The binder covers a largely hydrophobic patch on an adenylate cyclase from Aurantimonadaceae. Strands rich in leucine and aromatic side chains form the floor, a helical stretch lines one side, and charged residues sit at the margins. Everything said here about structure and binding comes from computed predictions, not measurements.

Target sequence: MAQEIERKFHVTSDDWRALADAGTRIRQFYLASREGLTVRVRRREGRPAVLTLKTGSGLSRGEFEYDIPDADADALEAAHLGTVIEKRRHLVPLGSLTIEVDVFAGPFAPLVTAEIELPAADHAVTLPSWIGREVTDDPRYGNGAMALAGAPPPA

Starting binder: MKRKKLKLTKEEAKRDALIIKVLMRAGKRQYKKVKKENPDSEEDFLKLVGFFETLLNIYEDLPEELAEELKENRKEMKKIFKESKKMYEKLKKR

Modelled complex:
């Protein structure tokens, strides 16, 4: 059973903005995304750049996450694989839960997605009216897949 | 004796070589930090072992020209890998 459950959706209106924070700009790019190796850098405004290295073959896994200086992040970004993802992430309260609303920029605009991390797969949640089609199981909406495609999935 | 290599495009090989150079700096910084601030952390040394093993595996898939260019990086990665593994095993013994 997965320990972290996340559901992902399209967003159908701007009604969420009344409840949202101001949002945080995120810039994310990949250096490798192939069998057994993912190398990703995420840059959040106001935070150190974070390098994530994921490894694994079959059942073994490793995930290594380190803050890196901006100069190193700049060097890695210059060699990015696929398209750099730029988005603004807003937090919207939903009872004890938090909805992450990502407003994509650049070639991914005008995509807006909502993500909700749940404590269990069967956790009951009443979705706000601005939540649209669920895309949780569509791998095309993964950030790695979108970066390699250079465009959002077709609507 | 060579293990079987992945076939890389020229662009992939150049990117992997850059990954090694830049991530080597990140890994060395983390190694020094762990030794200074968390010298008894079995978990932190195990993470370093995995990190440097991954970089060594990336190195082994490089075309020979790029591998030769980065042979000093390989020596250093292997040194830190062995040192981190030695620390992990020492701490695991209690």
């Amino acid at each position: 059973m997965a320990q972290e459950i996340e559901r992902k959706f399209h967003v159908t209106s701007d009604d969420w903005r009344a409840l949202a924070d101001a949002g945080t700009r995120i810039r994310q790019f990949y250096l490798a995304s192939r069998e057994g190796l993912t190398v990703r850098v995420r840059r959040r405004e106001g935070r150190p750049a974070v390098l994530t290295l994921k490894t694994g073959s079959g059942l073994s896994r490793g995930e290594f996450e380190y803050d890196i200086p901006d100069a190193d992040a700049d060097a890695l970004e210059a060699a990015h694989l696929g398209t750099v993802i730029e988005k603004r992430r807003h937090l919207v309260p939903l009872g004890s839960l938090t909805i992450e609303v990502d407003v994509f920029a650049g070639p991914f605009a005008p995509l807006v997605t909502a993500e909700i991390e749940l404590p269990a797969a069967d956790h009951a949640v009443t979705l706000p009216s601005w939540i649209g089609r669920e895309v949780t199981d569509d791998p095309r909406y993964g950030n790695g897949a979108m970066a390699l495609a250079g465009a959002p999935p077709p609507a | 004796m060579k293990r079987k290599k992945l076939k890389l495009t020229k662009e992939e090989a150049k990117r992997d070589a850059l990954i090694i150079k830049v991530l080597m700096r990140a890994g060395k910084r983390q190694y020094k930090k762990v030794k200074k601030e968390n010298p008894d952390s079995e978990e932190d040394f195990l993470k370093l072992v995995g990190f440097f093993e991954t970089l060594l595996n990336i190195y082994e898939d490089l075309p020979e020209e790029l591998a030769e260019e980065l042979k000093e990086n390989r020596k250093e990665m292997k040194k830190i890998f062995k040192e981190s593994k030695k620390m992990y095993e020492k701490l695991k013994k209690r």

The binder meets this patch with its first two helices. Swapped residues always belong to the binder, and the residues they touch belong to the target. Each candidate is built on the current lead, initially the starting binder, and replaces it only by ranking higher.

## Candidate 1: positions 23 and 30

The first helix takes two swaps, leucine 23 to tryptophan and glutamine 30 to tyrosine. Leu23 rests on the target's Leu51 and Leu76, and Gln30 on Tyr66. The pair is predicted to destabilize the complex. Those contacts persist, and Trp23 also reaches Val39 and Leu53, so its large ring may crowd the strands.

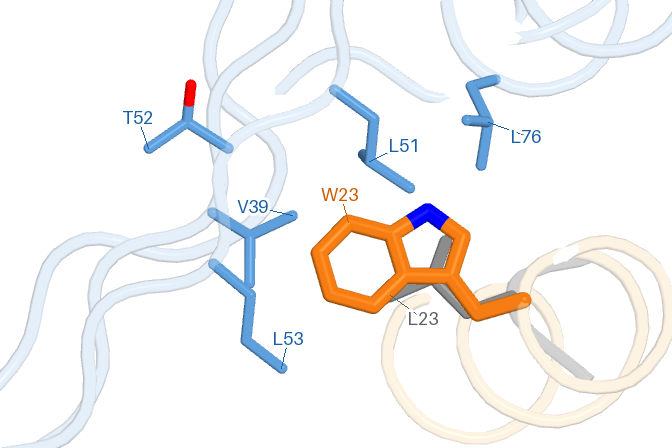
Leucine 23 (gray) to tryptophan (orange), with the target's Val39, Leu51, Leu53 and Leu76 in blue. In every panel, a dashed line is a polar contact in that particular model; the text goes by what most predictions agree on, which may be fewer bonds.

## Candidate 2: positions 30 and 67

Glutamine 30 to valine changes a neighbor of Tyr66, while alanine 67 to threonine lies off the interface in the third helix. The prediction is essentially unchanged. Val30 still meets Tyr66, suggesting that this contact needs no amide.

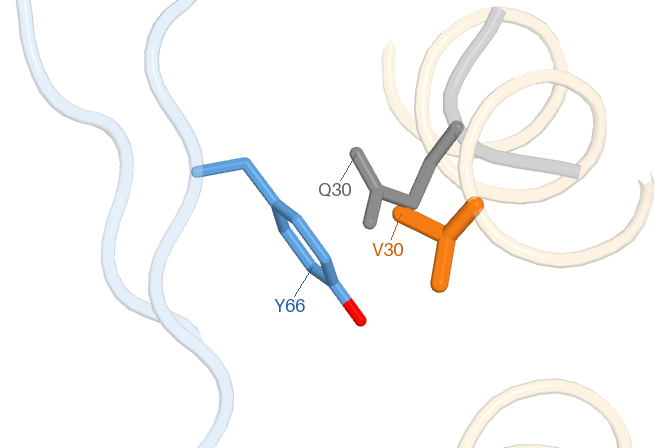
Glutamine 30 to valine, beside the target's Tyr66.

## Candidate 3: positions 18 and 51

The swaps are leucine 18 to phenylalanine and, in the second helix, phenylalanine 51 to leucine. Leu18 grazes Ala75 and Ala79, and Phe51 lies against Leu53 and Tyr66. The candidate comes out level in the prediction. Phe18 settles onto both alanines, and the new leucine adds a backbone hydrogen bond with Tyr66. Losses elsewhere, including the salt bridge from the binder's Arg25 to Asp72, may offset these gains.

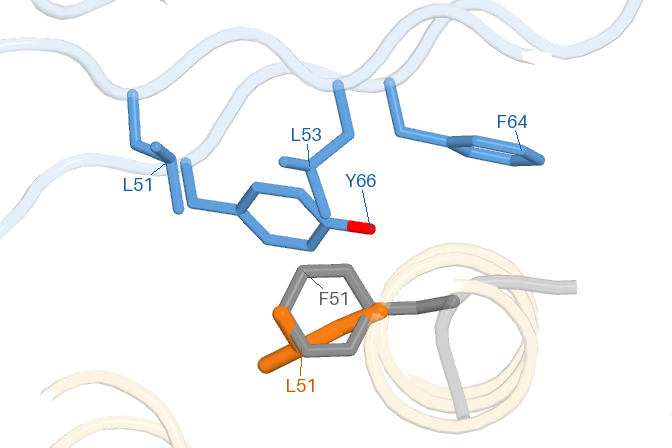
Phenylalanine 51 to leucine, near the target's Leu53, Phe64 and Tyr66.

## Candidate 4: positions 29, 30 and 51

Arginine 29 to methionine, glutamine 30 to arginine and phenylalanine 51 to tyrosine come together. Arg29 touches Pro69 and pairs with Asp72, while the other two meet Tyr66. The set is computed to be unfavorable. Met29 has no steady partner, and both Arg30 and Tyr51 leave Tyr66 and meet Phe64. Uncovering Tyr66 may be the cost.

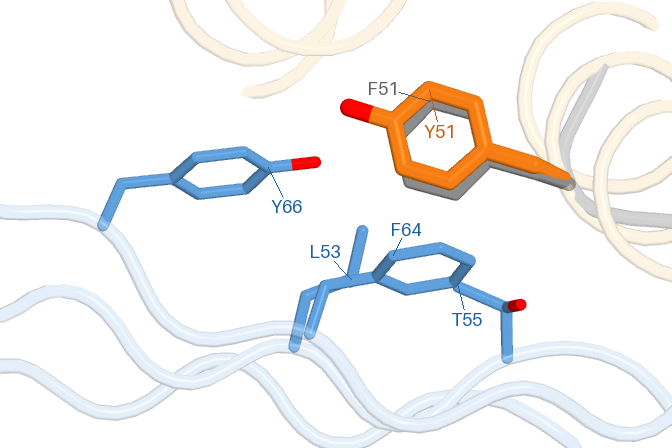
Phenylalanine 51 to tyrosine near the target's Leu53, Thr55, Phe64 and Tyr66, with the old binder overlaid on the new pose.

## Candidate 5: position 29

Arginine 29 to methionine now stands alone, beside Pro69 and Asp72. It is expected to neither help nor hurt. Both contacts vanish, while the binder's Ala26 meets Tyr66. The salt bridge seems dispensable, perhaps because the binder's Arg25 also pairs with Asp72.

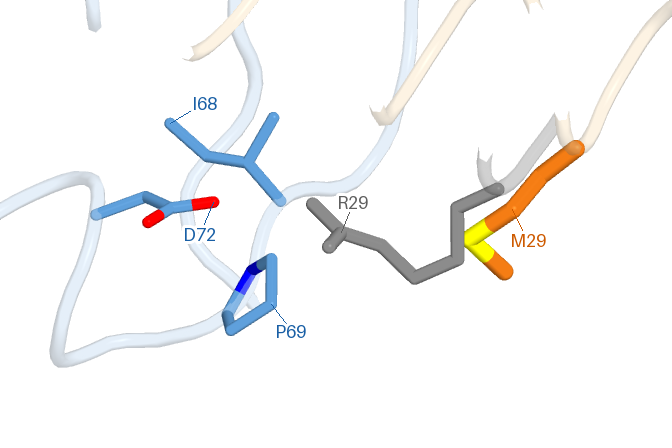
Arginine 29 to methionine, near the target's Pro69 and Asp72.

## Candidate 6: positions 23, 29 and 30

Leucine 23 to phenylalanine, arginine 29 to valine and glutamine 30 to leucine alter contacts with the target's Leu51, Leu76, Pro69, Asp72 and Tyr66. This candidate scores below the current lead. Val29 loses contact, Leu30 keeps Tyr66, and Phe23 trades Leu76 for Val39 and Leu53. A ring at position 23 is again a suspect.

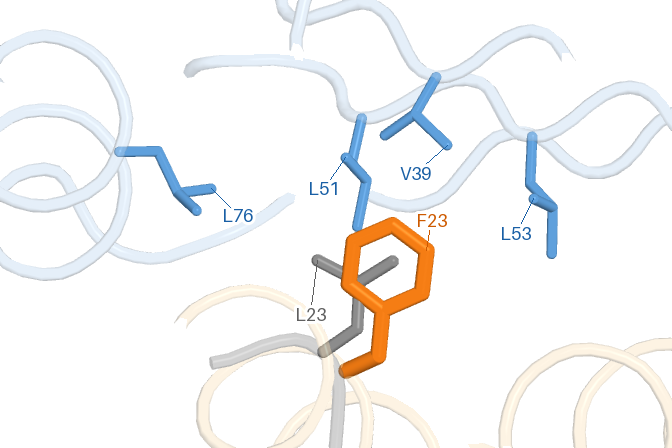
Leucine 23 to phenylalanine, among the target's Val39, Leu51, Leu53 and Leu76.

## Candidate 7: positions 18, 51 and 58

Here the swaps are leucine 18 to proline, phenylalanine 51 to glutamate and isoleucine 58 to valine. The old residues respectively graze Ala75 and Ala79, cover Leu53 and Tyr66, and touch Leu37. The combination is expected to hurt. The binder shifts, with Glu51 meeting Phe64 and Val58 keeping Leu37. Proline, which lacks a backbone amide hydrogen, may disturb the first helix.

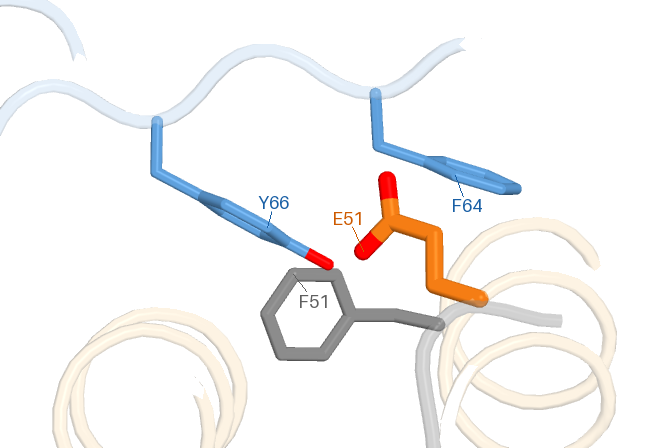
Phenylalanine 51 to glutamate near the target's Phe64 and Tyr66, with the old binder overlaid on the new pose.

## Candidate 8: positions 23, 47 and 58

Leucine 23 to methionine, lysine 47 to methionine and isoleucine 58 to tyrosine change the partners of the target's Leu51, Leu76, Phe64 and Leu37. The computed effect is neutral. Met23 exchanges Leu76 for Leu53, and the others keep their contacts. Flexible methionine may fit where a rigid ring struggles.

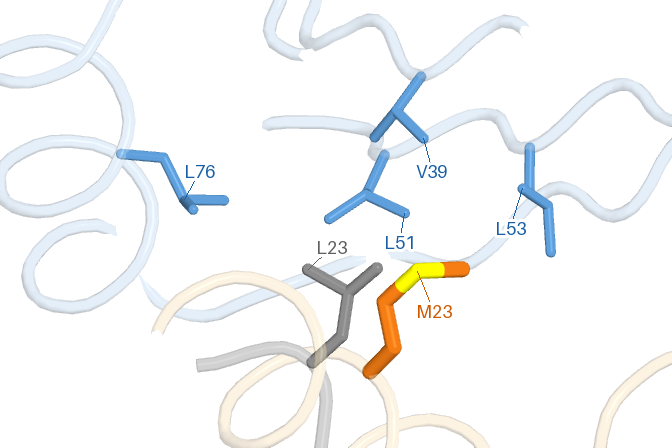
Leucine 23 to methionine, among the target's Val39, Leu51, Leu53 and Leu76.

## Candidate 9: positions 49 and 58

Valine 49 to isoleucine accompanies isoleucine 58 to methionine. Val49 has no steady target contact, and Ile58 leans on Leu37. The pair is predicted to stabilize the complex, and both swaps enter the current lead. Met58 keeps Leu37, and Ile49 stays off the target. Elsewhere, the binder's Ala26 gains Tyr66 and its Arg29 loses the salt bridge. These contacts do not clearly explain the gain.

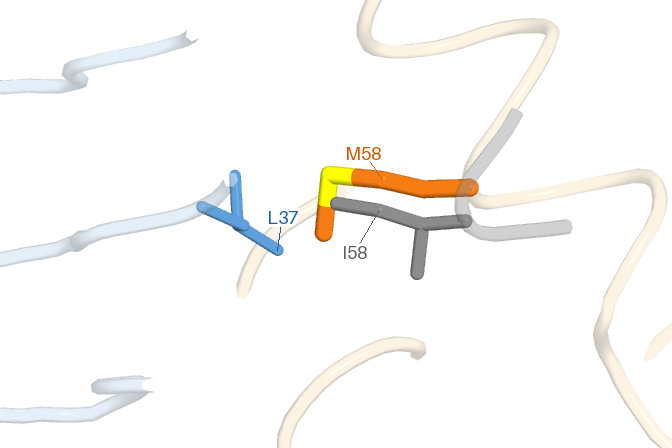
Isoleucine 58 to methionine, beside the target's Leu37.

## Candidate 10: position 51

Phenylalanine 51 to leucine returns alone, replacing a ring that now touches Leu53, Phe64 and Tyr66. It comes out ahead in the prediction and is kept. The leucine retains Phe64 and Tyr66, while the binder's Leu23 gains Leu53 and Tyr66. The smaller side chain may give Leu23 room to settle.

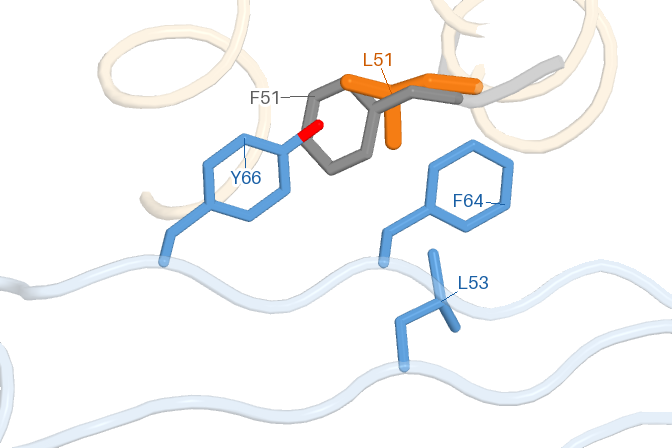
Phenylalanine 51 to leucine, with the target's Leu53, Phe64 and Tyr66.

## Candidate 11: positions 12, 50 and 51

This candidate combines glutamate 12 to aspartate, glycine 50 to phenylalanine and leucine 51 to aspartate. Glu12 brushes Arg34, Gly50 brushes Phe64, and the leucine touches Phe64 and Tyr66. It scores about even with the current lead. Phe50 covers Gly62 and Phe64, and Asp51 adds a hydrogen bond to Tyr66, but the binder's Met58 loses Leu37. The gains may balance that loss and the cost of partly burying a charge.

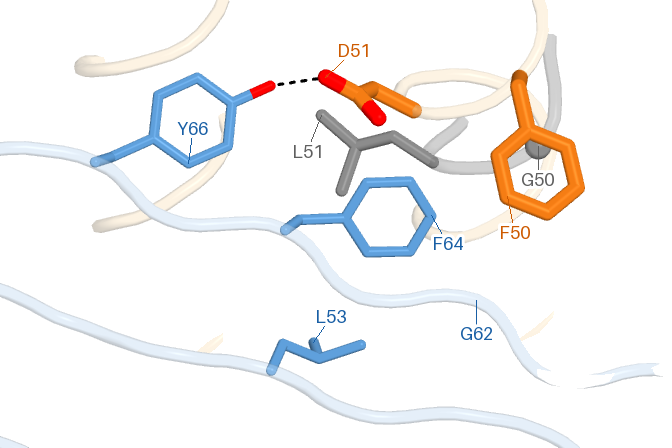
Leucine 51 to aspartate and glycine 50 to phenylalanine, near the target's Gly62, Phe64 and Tyr66.

## Candidate 12: positions 11 and 18

Glutamate 11 to lysine joins leucine 18 to alanine. Glu11 lacks a steady target partner, while Leu18 now rests on Leu76. The pair is computed to be strongly unfavorable. Ala18 hardly reaches Leu76, Lys11 stays off the target, and the binder's Gln30 loses Tyr66. Lost packing or the charge reversal could be responsible.

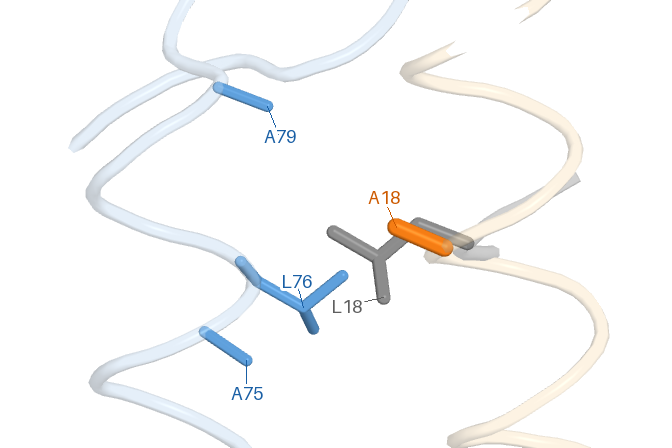
Leucine 18 to alanine, facing the target's Ala75, Leu76 and Ala79.

## Candidate 13: positions 8, 18 and 19

Leucine 18 to alanine recurs with leucine 8 to phenylalanine and isoleucine 19 to valine. Leu18 touches Leu76, Leu8 skims Arg34 from a loop, and Ile19 covers Leu31 and Val39. The prediction hardly moves. Val19 keeps both partners, Phe8 has none, and Ala18 again only grazes Leu76. Alanine is thus tolerable here, which suggests that Lys11 contributes to the previous drop.

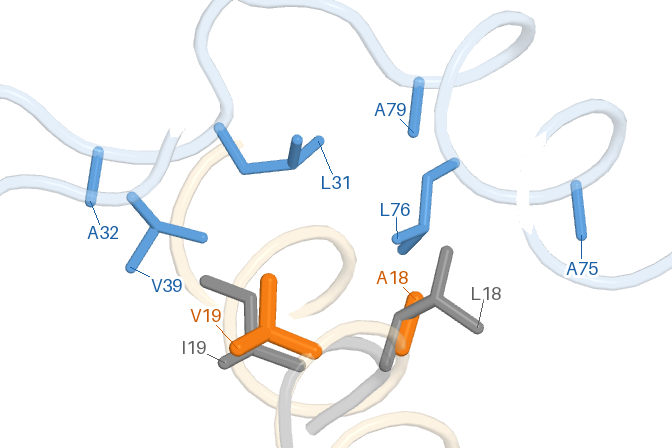
Isoleucine 19 to valine and leucine 18 to alanine, near the target's Leu31, Val39 and Leu76.

## Candidate 14: positions 23, 24 and 44

The swaps are leucine 23 to glycine, methionine 24 to histidine and aspartate 44 to leucine. Only Leu23 has steady contacts, with the target's Leu51, Leu53 and Tyr66. The candidate scores above the current lead, and all three swaps carry forward. Gly23 just skims the target's Leu51, the other two remain off the interface, and the binder's Lys47 gains a hydrogen bond to the Glu63 backbone. Removing bulk may let the helices seat better, though no single swap can take the credit.

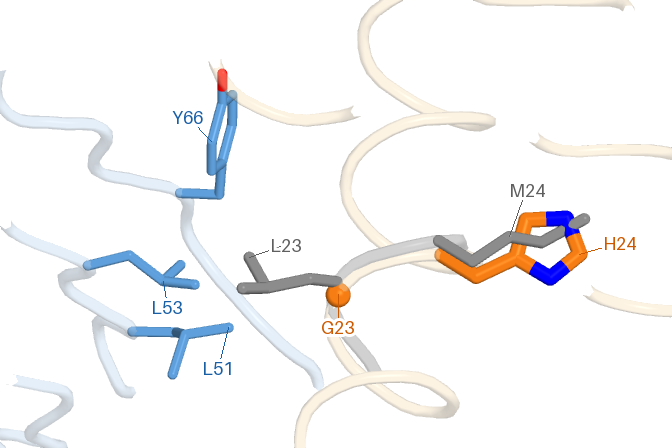
Leucine 23 to glycine and methionine 24 to histidine, with the target's Leu51, Leu53 and Tyr66.

## Candidate 15: positions 23 and 29

Glycine 23 to phenylalanine comes with arginine 29 to tyrosine. Gly23 lightly touches the target's Leu51, and Arg29 lies on Pro69. The result comes out far behind in the prediction. Phe23 presses on the target's Leu51, Thr52, Leu53 and Tyr66, Tyr29 loses contact, and the binder's Lys47 gives up its hydrogen bond. The ring at position 23 plausibly acts as a wedge.

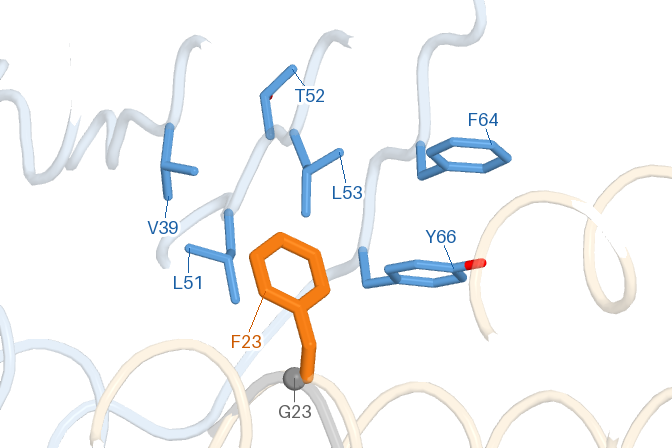
Glycine 23 to phenylalanine, among the target's Leu51, Thr52, Leu53 and Tyr66.

## Candidate 16: position 29

Arginine 29 to isoleucine replaces the partner of Pro69. Predicted stability stays about the same. Ile29 makes no lasting contact, so this position again appears to contribute little.

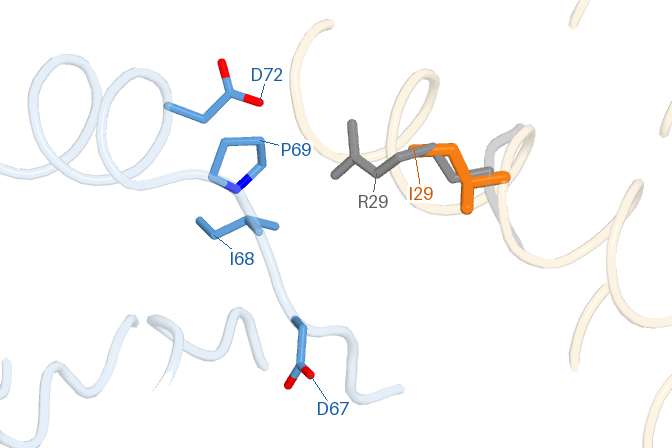
Arginine 29 to isoleucine, near the target's Pro69 and Asp72.

## Candidate 17: positions 51 and 67

Leucine 51 to phenylalanine, against Phe64 and Tyr66, is paired with alanine 67 to threonine, off the interface. The prediction is roughly a tie. Phe51 regains Leu53, and the binder's Lys47 moves its hydrogen bond to the Glu65 backbone. With glycine at position 23, size at position 51 may matter less.

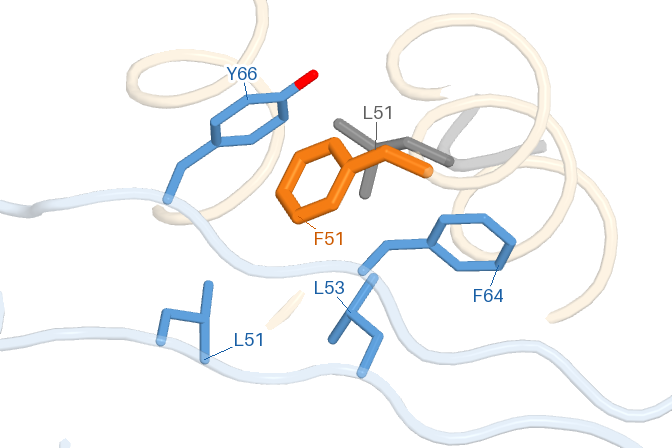
Leucine 51 to phenylalanine, with the target's Leu53, Phe64 and Tyr66.

## What the target wants

Candidate 14 is the best design, scoring far above the starting binder with a confidently predicted interface. It carries Gly23, His24, Leu44, Ile49, Leu51 and Met58.

Final binder: MKRKKLKLTKEEAKRDALIIKVGHRAGKRQYKKVKKENPDSEELFLKLIGLFETLLNMYEDLPEELAEELKENRKEMKKIFKESKKMYEKLKKR

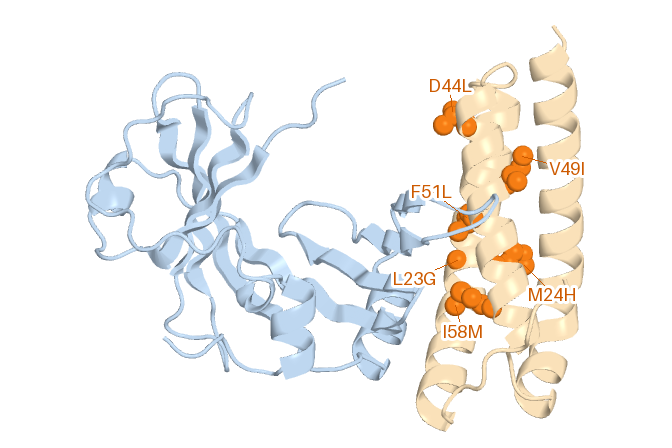
The final complex, with the target pale blue, the binder pale orange and side chains that differ from the start as orange spheres.

The predictions favor a hydrophobic center with charged edges. On the binder's first helix, aliphatic Ile19 and Val22 cover the target's Leu31, Val39, Ile68 and Leu76, while Ala26 and Gln30 meet its Tyr66. The binder's Arg15 hydrogen bonds to the Leu31 backbone, and its Asp16 and Arg25 pair with Arg34 and Asp72, although no swap tests these three.

On the second helix, the binder's Lys47 and Leu51 engage the target around Phe64 and Tyr66, and its Thr54 and Met58 meet Thr55 and Leu37. Leucine suits position 51, as does phenylalanine in the final setting, and position 29 need not be charged.

The predictions favor keeping position 23 small or flexible, since every candidate with a ring there falls behind despite added contacts. More tentatively, they argue against proline at 18, lysine at 11 and combinations that uncover the target's Tyr66.